The target is a glycerol-3-phosphate dehydrogenase NAD-dependent N-terminal domain-containing protein from Protostomia.

Target sequence: MSSSTAPKKITIVGSGNWGSTIAIHIGEKVRELKNQYDEKIMMWCKEETLEDGSKLTEVINKQHENTKYLPNEKIPDNVIALPDLSESVKDADILIFVIPHQFVKKTCDELKNKIKPTAFALTLIKVRNRK

Starting minibinder sequence: SSAERLERIMILAEPIFDAAGDDPELFDVAVDYLLRLALAAIEYPLSPSEIRRKVRKAARRVRELRRRKAQ

Predicted complex (target, then binder):
């Protein structure tokens, strides 16, 4: 394991409806593929304070549900919501972007020098997501 | 600037999931294709055009599976 190829670490950048949906499926799939993927999935979740004063990242991590953007769907406990973007991506081998396209450039600019030079990134966002 | 990093970030894999539609079983297949593609891109020096071709092939396969299920 450590002498040949370490399992690849995945970070999902985004936690809306689709980001949480992808996180559920990836979280389940990596458990089937432990020799290829690290089981722990980081999900960057821009912090929000809910009406009751609780923080959305804490709700996701404790209740295993994104009560705001994907209610009534259980999120596997190997998916970890993090509010800090740098911490979310620092160890990632694979980045999966699921944020609205208008925020991609700003987010990439914030990621400059914070990701591994060998990291591979994909986006799952349609270019035409308006109207 | 990091042109190579931007190219990797701009690789659109959404067509694989669009092919699955609302079908949970096909969505799981789409996730499997996505992860296999990501591993291949890390292990091999694939060009952006090669990665896009793999995305199209995966999307085509998912569409074929969806069509058969709709019968």
């Amino acid at each position: 394991m450590s002498s040949s190829t370490a399992p690849k670490k995945i970070t999902i950048v985004g936690s809306g409806n689709w980001g949480s949906t992808i996180a559920i499926h990836i979280g389940e799939k990596v458990r089937e593929l432990k020799n290829q993927y690290d089981e722990k999935i980081m999900m960057w979740c821009k912090e929000e304070t809910l009406e009751d004063g609780s923080k959305l990242t804490e709700v996701i991590n404790k209740q295993h549900e994104n009560t705001k953007y994907l209610p009534n769907e259980k999120i596997p406990d190997n998916v970890i919501a993090l509010p800090d973007l740098s911490e979310s991506v620092k160890d990632a081998d694979i980045l999966i972007f699921v944020i609205p396209h208008q925020f991609v450039k700003k987010t990439c600019d914030e990621l400059k020098n914070k990701i591994k030079p060998t990291a591979f990134a994909l986006t799952l966002i349609k270019v035409r997501n308006r109207k | 600037s990091s042109a190579e990093r931007l190219e990797r970030i701009m690789i659109l894999a959404e067509p694989i999931f669009d092919a699955a539609g609302d079908d949970p079983e096909l969505f799981d297949v789409a996730v499997d294709y996505l992860l296999r593609l990501a591993l291949a891109a890390i292990e091999y020096p694939l060009s952006p055009s090669e990665i896009r071709r793999k995305v199209r092939k995966a999307a085509r396969r998912v569409r074929e599976l969806r069509r058969r299920k709709a019968q």

All structures and effects on binding described here are computed predictions, and none comes from a laboratory measurement.

## L35I

Does predicted binding rise after L35I? No, it falls sharply. In the binder's third helix, L35 rests against target K29 and Y37, and its backbone hydrogen-bonds to Y37. Isoleucine keeps all of this, so the contacts do not explain the loss. Its branch next to the backbone may suit the helix or the site poorly.

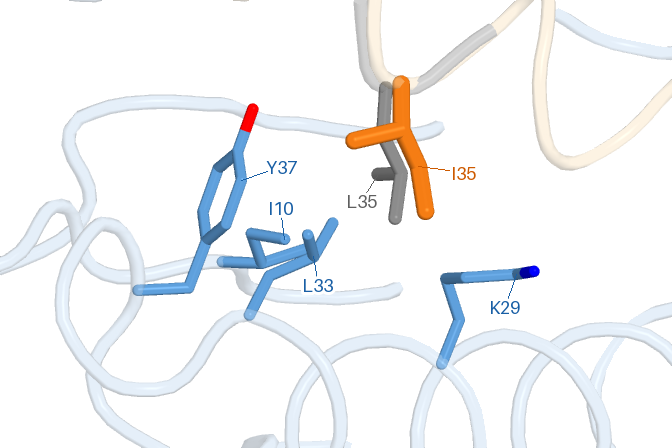
L35I near target I10, K29, L33 and Y37, with the old side chain gray, the new one orange and target residues blue. Throughout, dashed lines are the polar contacts of just the one model drawn; the text follows the consensus of the predictions, so the two can differ.

## D32Q

If the binder carried D32Q, would its modelled binding get stronger? No, it would stay about the same. Aspartate and glutamine at this third-helix position both only graze target K29, which suggests that the negative charge contributes little.

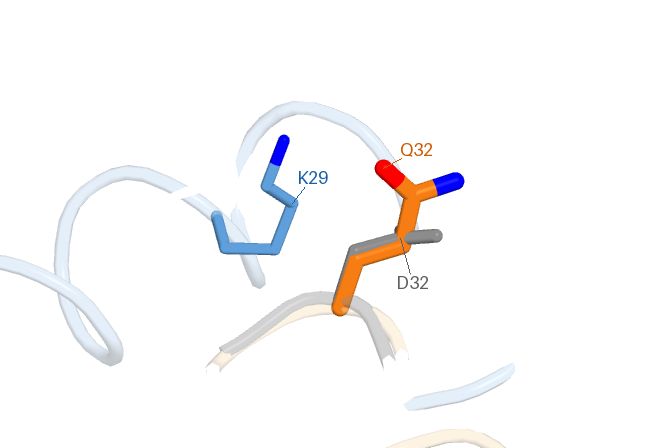
D32Q beside target K29.

## R8M

Would the R8M variant be expected to bind less well than the best design so far? No, about as well. R8, in the binder's first helix, has no steady partner. Methionine reaches target F120, and binder L39 picks up target K8, but the added contact brings no clear benefit.

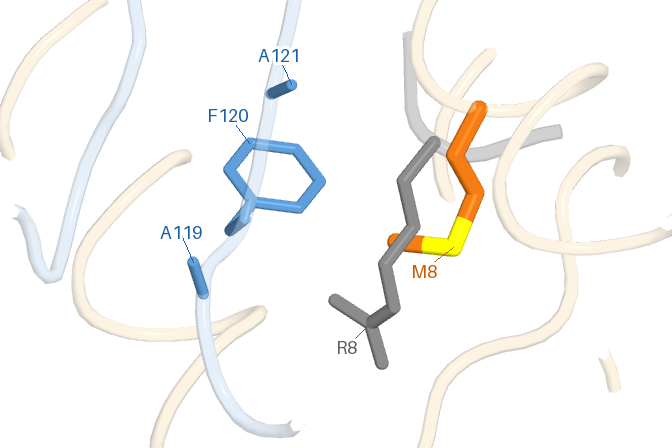
R8M with target A119, F120 and A121.

## I11V

Is the I11V variant predicted to bind more tightly than the best design so far? No, just as tightly. In the loop after the binder's first helix, the smaller valine still meets target F120 and L122. It keeps the backbone hydrogen bond with target T123 and adds one with A121, so isoleucine's extra carbon seems dispensable.

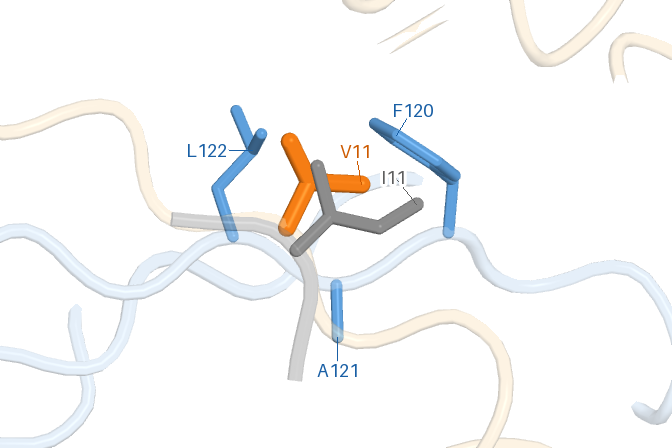
I11V with target F120, A121 and L122.

## A13L

Is it true that A13L would impair predicted recognition of the target? Yes, recognition would suffer. Binder A13, in the same loop, pairs backbone to backbone with target T123. Leucine keeps that bond and adds contact with target L122 and L124, while binder D28 and L34 gain target H25 and I96, respectively. These gains leave the decline unexplained, though a larger side chain may strain the loop.

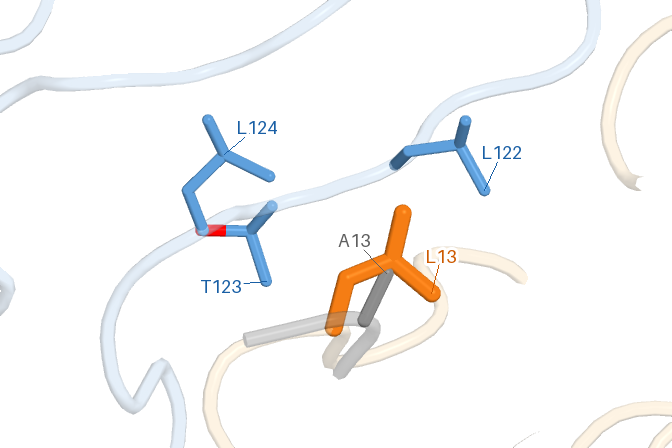
A13L against target L122, T123 and L124.

## R5N/F27Y

Does R5N/F27Y give a binder at least as good as the best design so far? Yes, it is predicted to match it. Position 5, in the first helix, has no lasting target contact either way. In the third helix, tyrosine keeps phenylalanine's contacts with target T21, I22 and H25 and adds a hydrogen bond to W18, without evident gain. The starting design remains the best so far.

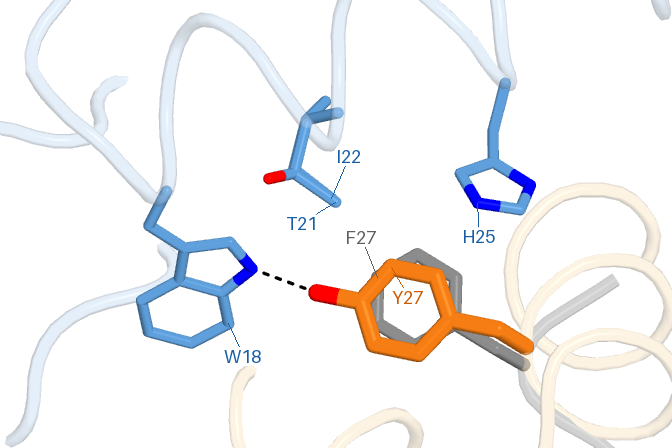
F27Y among target W18, T21, I22 and H25.

## L12D

Does computed binding rise after L12D? Yes, it rises, and the change is carried forward. In the binder's loop, L12 lies against target T123, whereas aspartate hardly reaches it. Less contact does not itself explain the gain. A small, charged residue may suit a partly exposed loop better than a hydrophobic one.

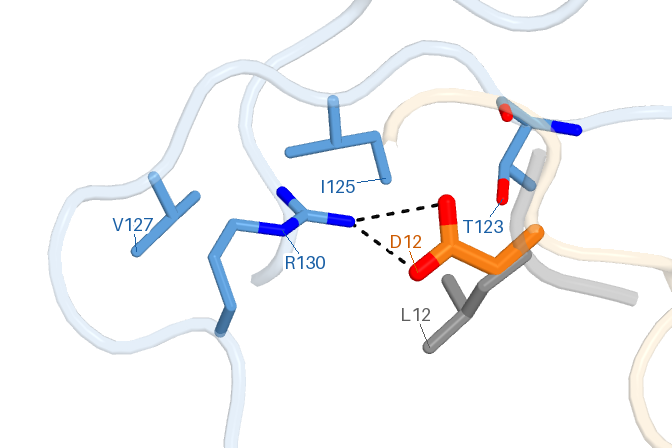
L12D near target T123, I125, V127 and R130.

## I42L

With I42L, would the binder's predicted hold on the target strengthen? No, it would stay much the same. I42, in the third helix, touches target K8, D93 and I94. Leucine keeps these and, along with binder L37, gains target F120. Either hydrophobic shape appears to fit, and I42 stays.

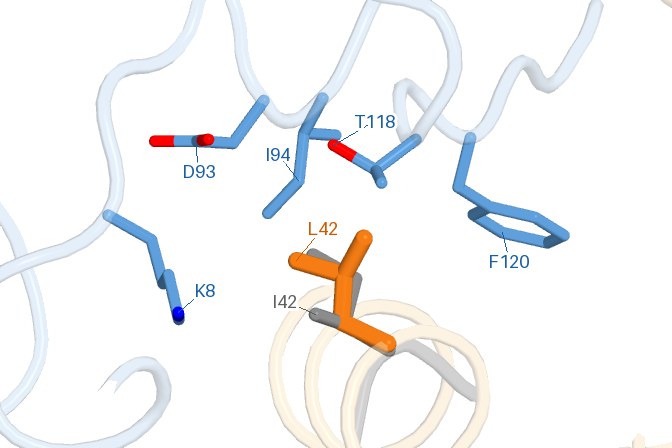
I42L with target K8, D93, I94 and F120.

## D18Q

Would the D18Q variant bind less well in the model than the best design so far? No, about equally well. D18, in the binder's second helix, forms a salt bridge with target K126 in the starting design but has no steady contact once L12D is present. Glutamine has none either, so there is apparently little to lose.

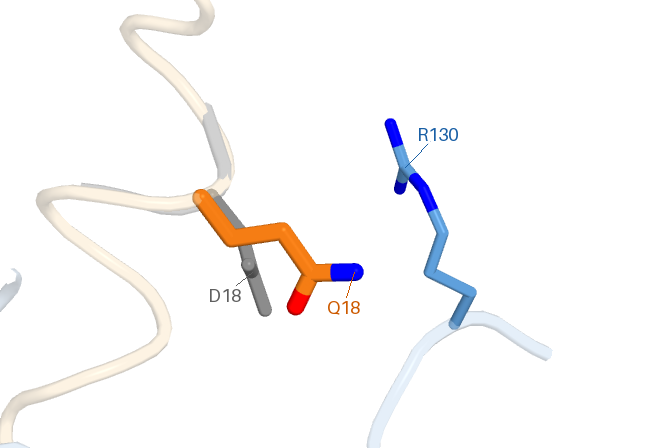
D18Q and target R130.

## L39I

Is the L39I variant expected to bind more tightly than the best design so far? No, about as tightly. Binder L39 sits against target Q36 and Y37, and isoleucine retains both while adding K8. The swap that is so costly at position 35 is tolerated one helical turn away, suggesting a more forgiving site.

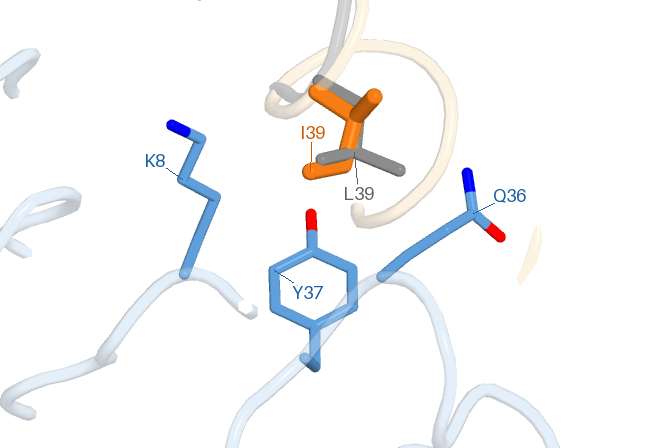
L39I beside target K8, Q36 and Y37.

## D12Y

Would D12Y impair recognition of the target? Yes, recognition is predicted to weaken. Where the loop's aspartate only brushes target T123, tyrosine leans on both T123 and H101. Binder L6 also gains target C108, and binder D18 regains its salt bridge with target K126. Since both leucine and tyrosine touch more and fare worse than aspartate, small size or negative charge probably matters more here than packing.

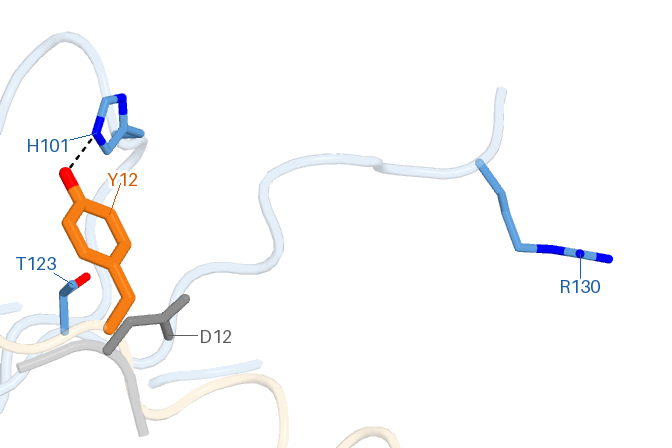
D12Y with target H101, T123 and R130.

## F17G

If the bar is the best design so far, does the F17G variant clear it? No, its predicted binding falls far short. F17, in the binder's second helix, sets its ring against a hydrophobic patch of target W18, I22 and L124. Glycine leaves only a faint touch on L124, and binder E14 loses target K126. Uncovering the patch is the likely cost, and glycine may also loosen the helix.

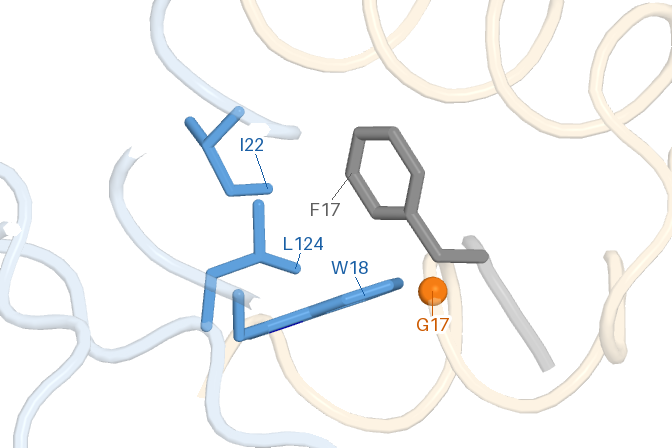
F17G facing target W18, I22 and L124.

## A13T

Does modelled binding go up after A13T? No, it goes down. Threonine keeps alanine's backbone bond with target T123, adds another hydrogen bond to that residue's backbone and touches target L122. Binder M10 also gains L122, while binder E14 loses target K126. With leucine and threonine both unfavorable, this loop position seems to need a small side chain.

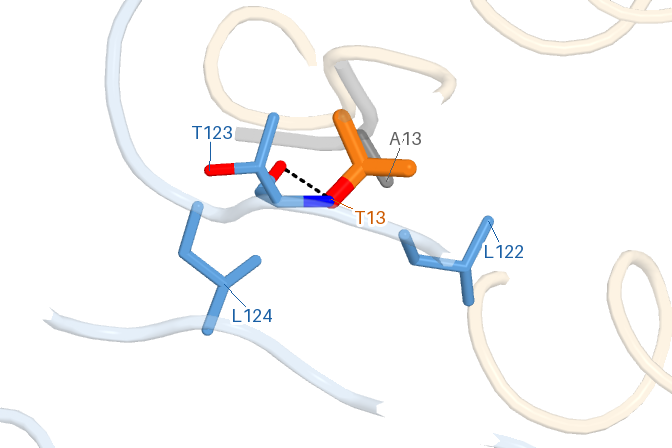
A13T alongside target L122, T123 and L124.

## L35Y

If the binder carried L35Y, would its predicted binding get stronger? No, it would weaken greatly. In the best design so far, L35 nestles among target K29, L33 and Y37. The tyrosine variant cannot be placed reliably on the target, so its contacts are unknown. Together with L35I, this suggests a site closely matched to leucine's shape.

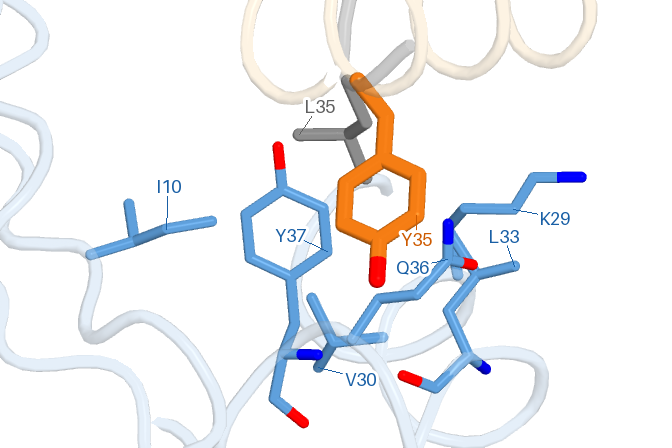
L35Y laid onto the earlier design's pose, with target I10, K29, V30, L33 and Y37.

## D32I

Is the D32I variant predicted to bind less well than the best design so far? No, about as well. Isoleucine makes fuller contact with target K29 than aspartate does, and other binder residues gain contact with target F120 and L122. However, binder D28 loses its salt bridge to K29 and binder L39 loses target Y37, so gains and losses may cancel.

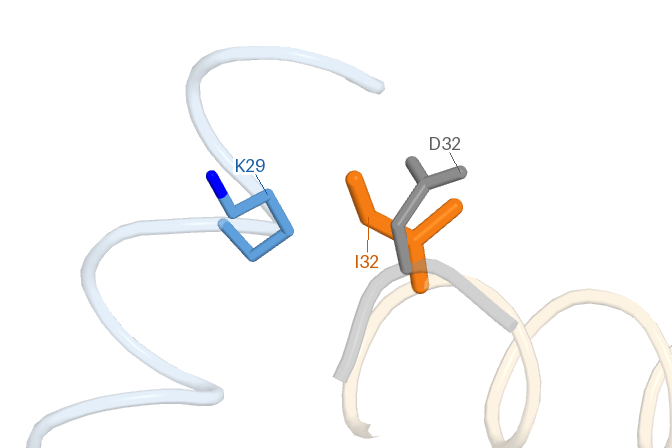
D32I next to target K29.

## E7Y/D32E

Does the E7Y/D32E variant bind more tightly in the model than the best design so far? No, just as tightly. In the first helix, tyrosine keeps E7's contacts with target K105 and C108 and adds V104. At position 32, the longer glutamate forms a salt bridge with target K29, which aspartate only skims. Binder I42 also gains target F120, yet the pair offers no net advantage and is not kept.

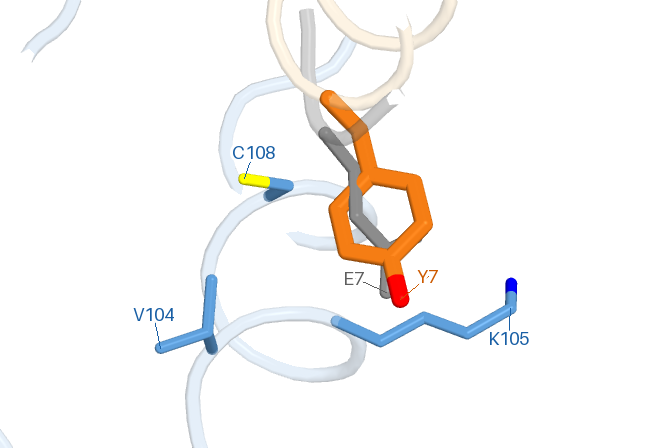
E7Y with target V104, K105 and C108.

## E7D/L35K

Is it true that E7D/L35K would impair computed recognition of the target? Yes, severely. Beforehand, binder E7 touches target K105 and C108, and binder L35 touches target K29, L33 and Y37. Afterward, no dependable arrangement of the complex emerges. A charge in leucine's largely hydrophobic site is a plausible cause, given the other changes at 35, but the effect of E7D cannot be separated out.

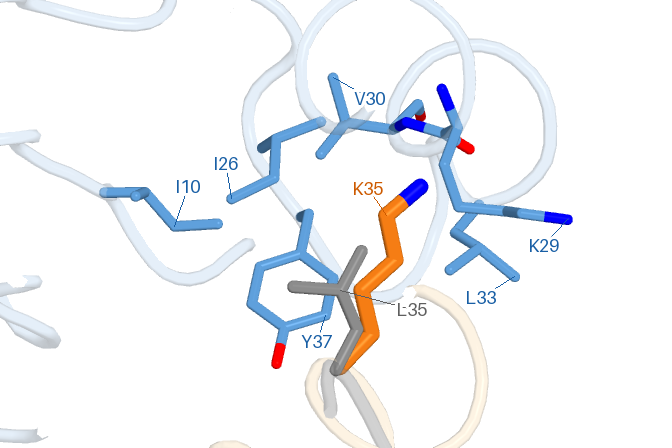
L35K laid onto the earlier design's pose, with target I26, K29, V30, L33 and Y37.

## I11V/F27I

Does the I11V/F27I variant at least equal the best design so far? Yes, it surpasses it in predicted binding, and both changes join L12D. Valine preserves the loop's packing against target F120 and L122 and its backbone bonds with A121 and T123. At 27, isoleucine keeps target W18 and H25 but gives up T21 and I22, while binder D32 settles against target K29.

I11V alone is neutral in the starting design, which points toward F27I or the combination. F27I is never tried alone, however, and the contacts offer no clear reason for the gain.

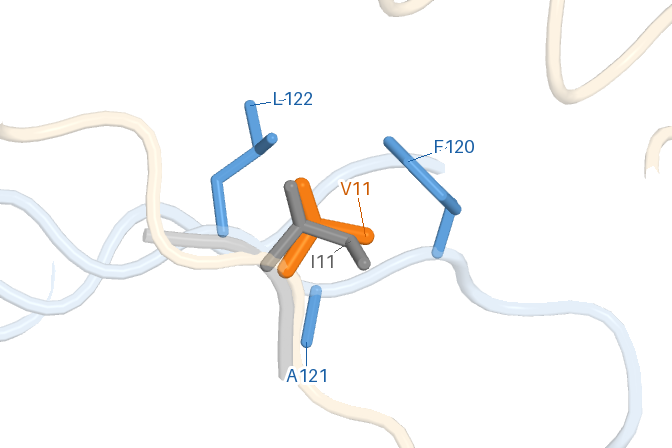
I11V against target F120, A121 and L122.

## E14Q

Does predicted binding rise after E14Q? Yes, it rises, and the change is kept. At the start of the binder's second helix, E14 touches target L124, I125 and K126 and shares a backbone hydrogen bond with T123. Glutamine loses that bond but keeps the other three contacts, and it both touches and hydrogen-bonds to target W18. Binder L39 also gains target K8. A neutral amide may sit more comfortably than a charge beside this mostly hydrophobic surface.

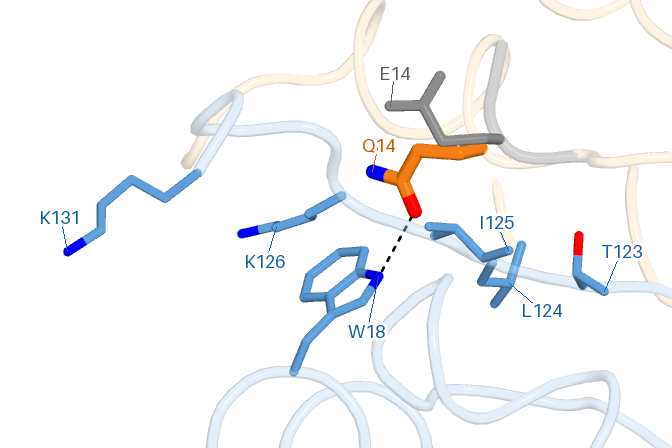
E14Q among target W18, T123, L124, I125 and K126.

## What does this target want from a binder?

The best design overall carries I11V/L12D/E14Q/F27I and is predicted to bind far better than the start, with a confidently modelled interface.

Its sequence: SSAERLERIMVDAQPIFDAAGDDPELIDVAVDYLLRLALAAIEYPLSPSEIRRKVRKAARRVRELRRRKAQ

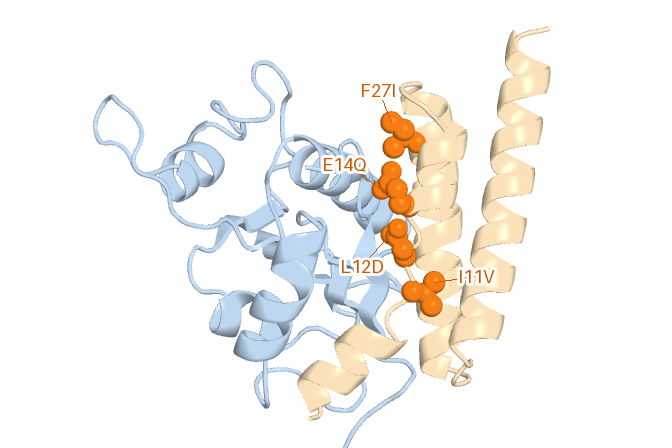
The whole final complex, with the target pale blue, the binder pale orange and the side chains that differ from the start as orange spheres.

The predictions favor two hydrophobic anchors on the binder: phenylalanine at 17, covering target W18, I22 and L124, and leucine at 35, against target K29 and Y37. Binder V31, L34, L37, A38 and A41 extend this face across target I26, I94, F120 and L122, though no variant tests them.

In the binder's loop, the predictions favor compact residues and backbone pairing with target T123. That means valine or isoleucine at 11, alanine at 13 and aspartate at 12, which in the final complex hydrogen-bonds to target T123 and the backbone of I125. Glutamine is preferred to glutamate at 14, and isoleucine at 27 does well alongside V11. Binder positions 8, 18, 32, 39 and 42 tolerate the changes tried without benefiting from them.

The changes to avoid, by these predictions, are stripping the side chain from 17, replacing leucine at 35 even with its isomer, and putting larger residues at 12 or 13. Extra contacts alone are a poor guide, since several variants touch more of the target and are predicted to bind no better, or worse.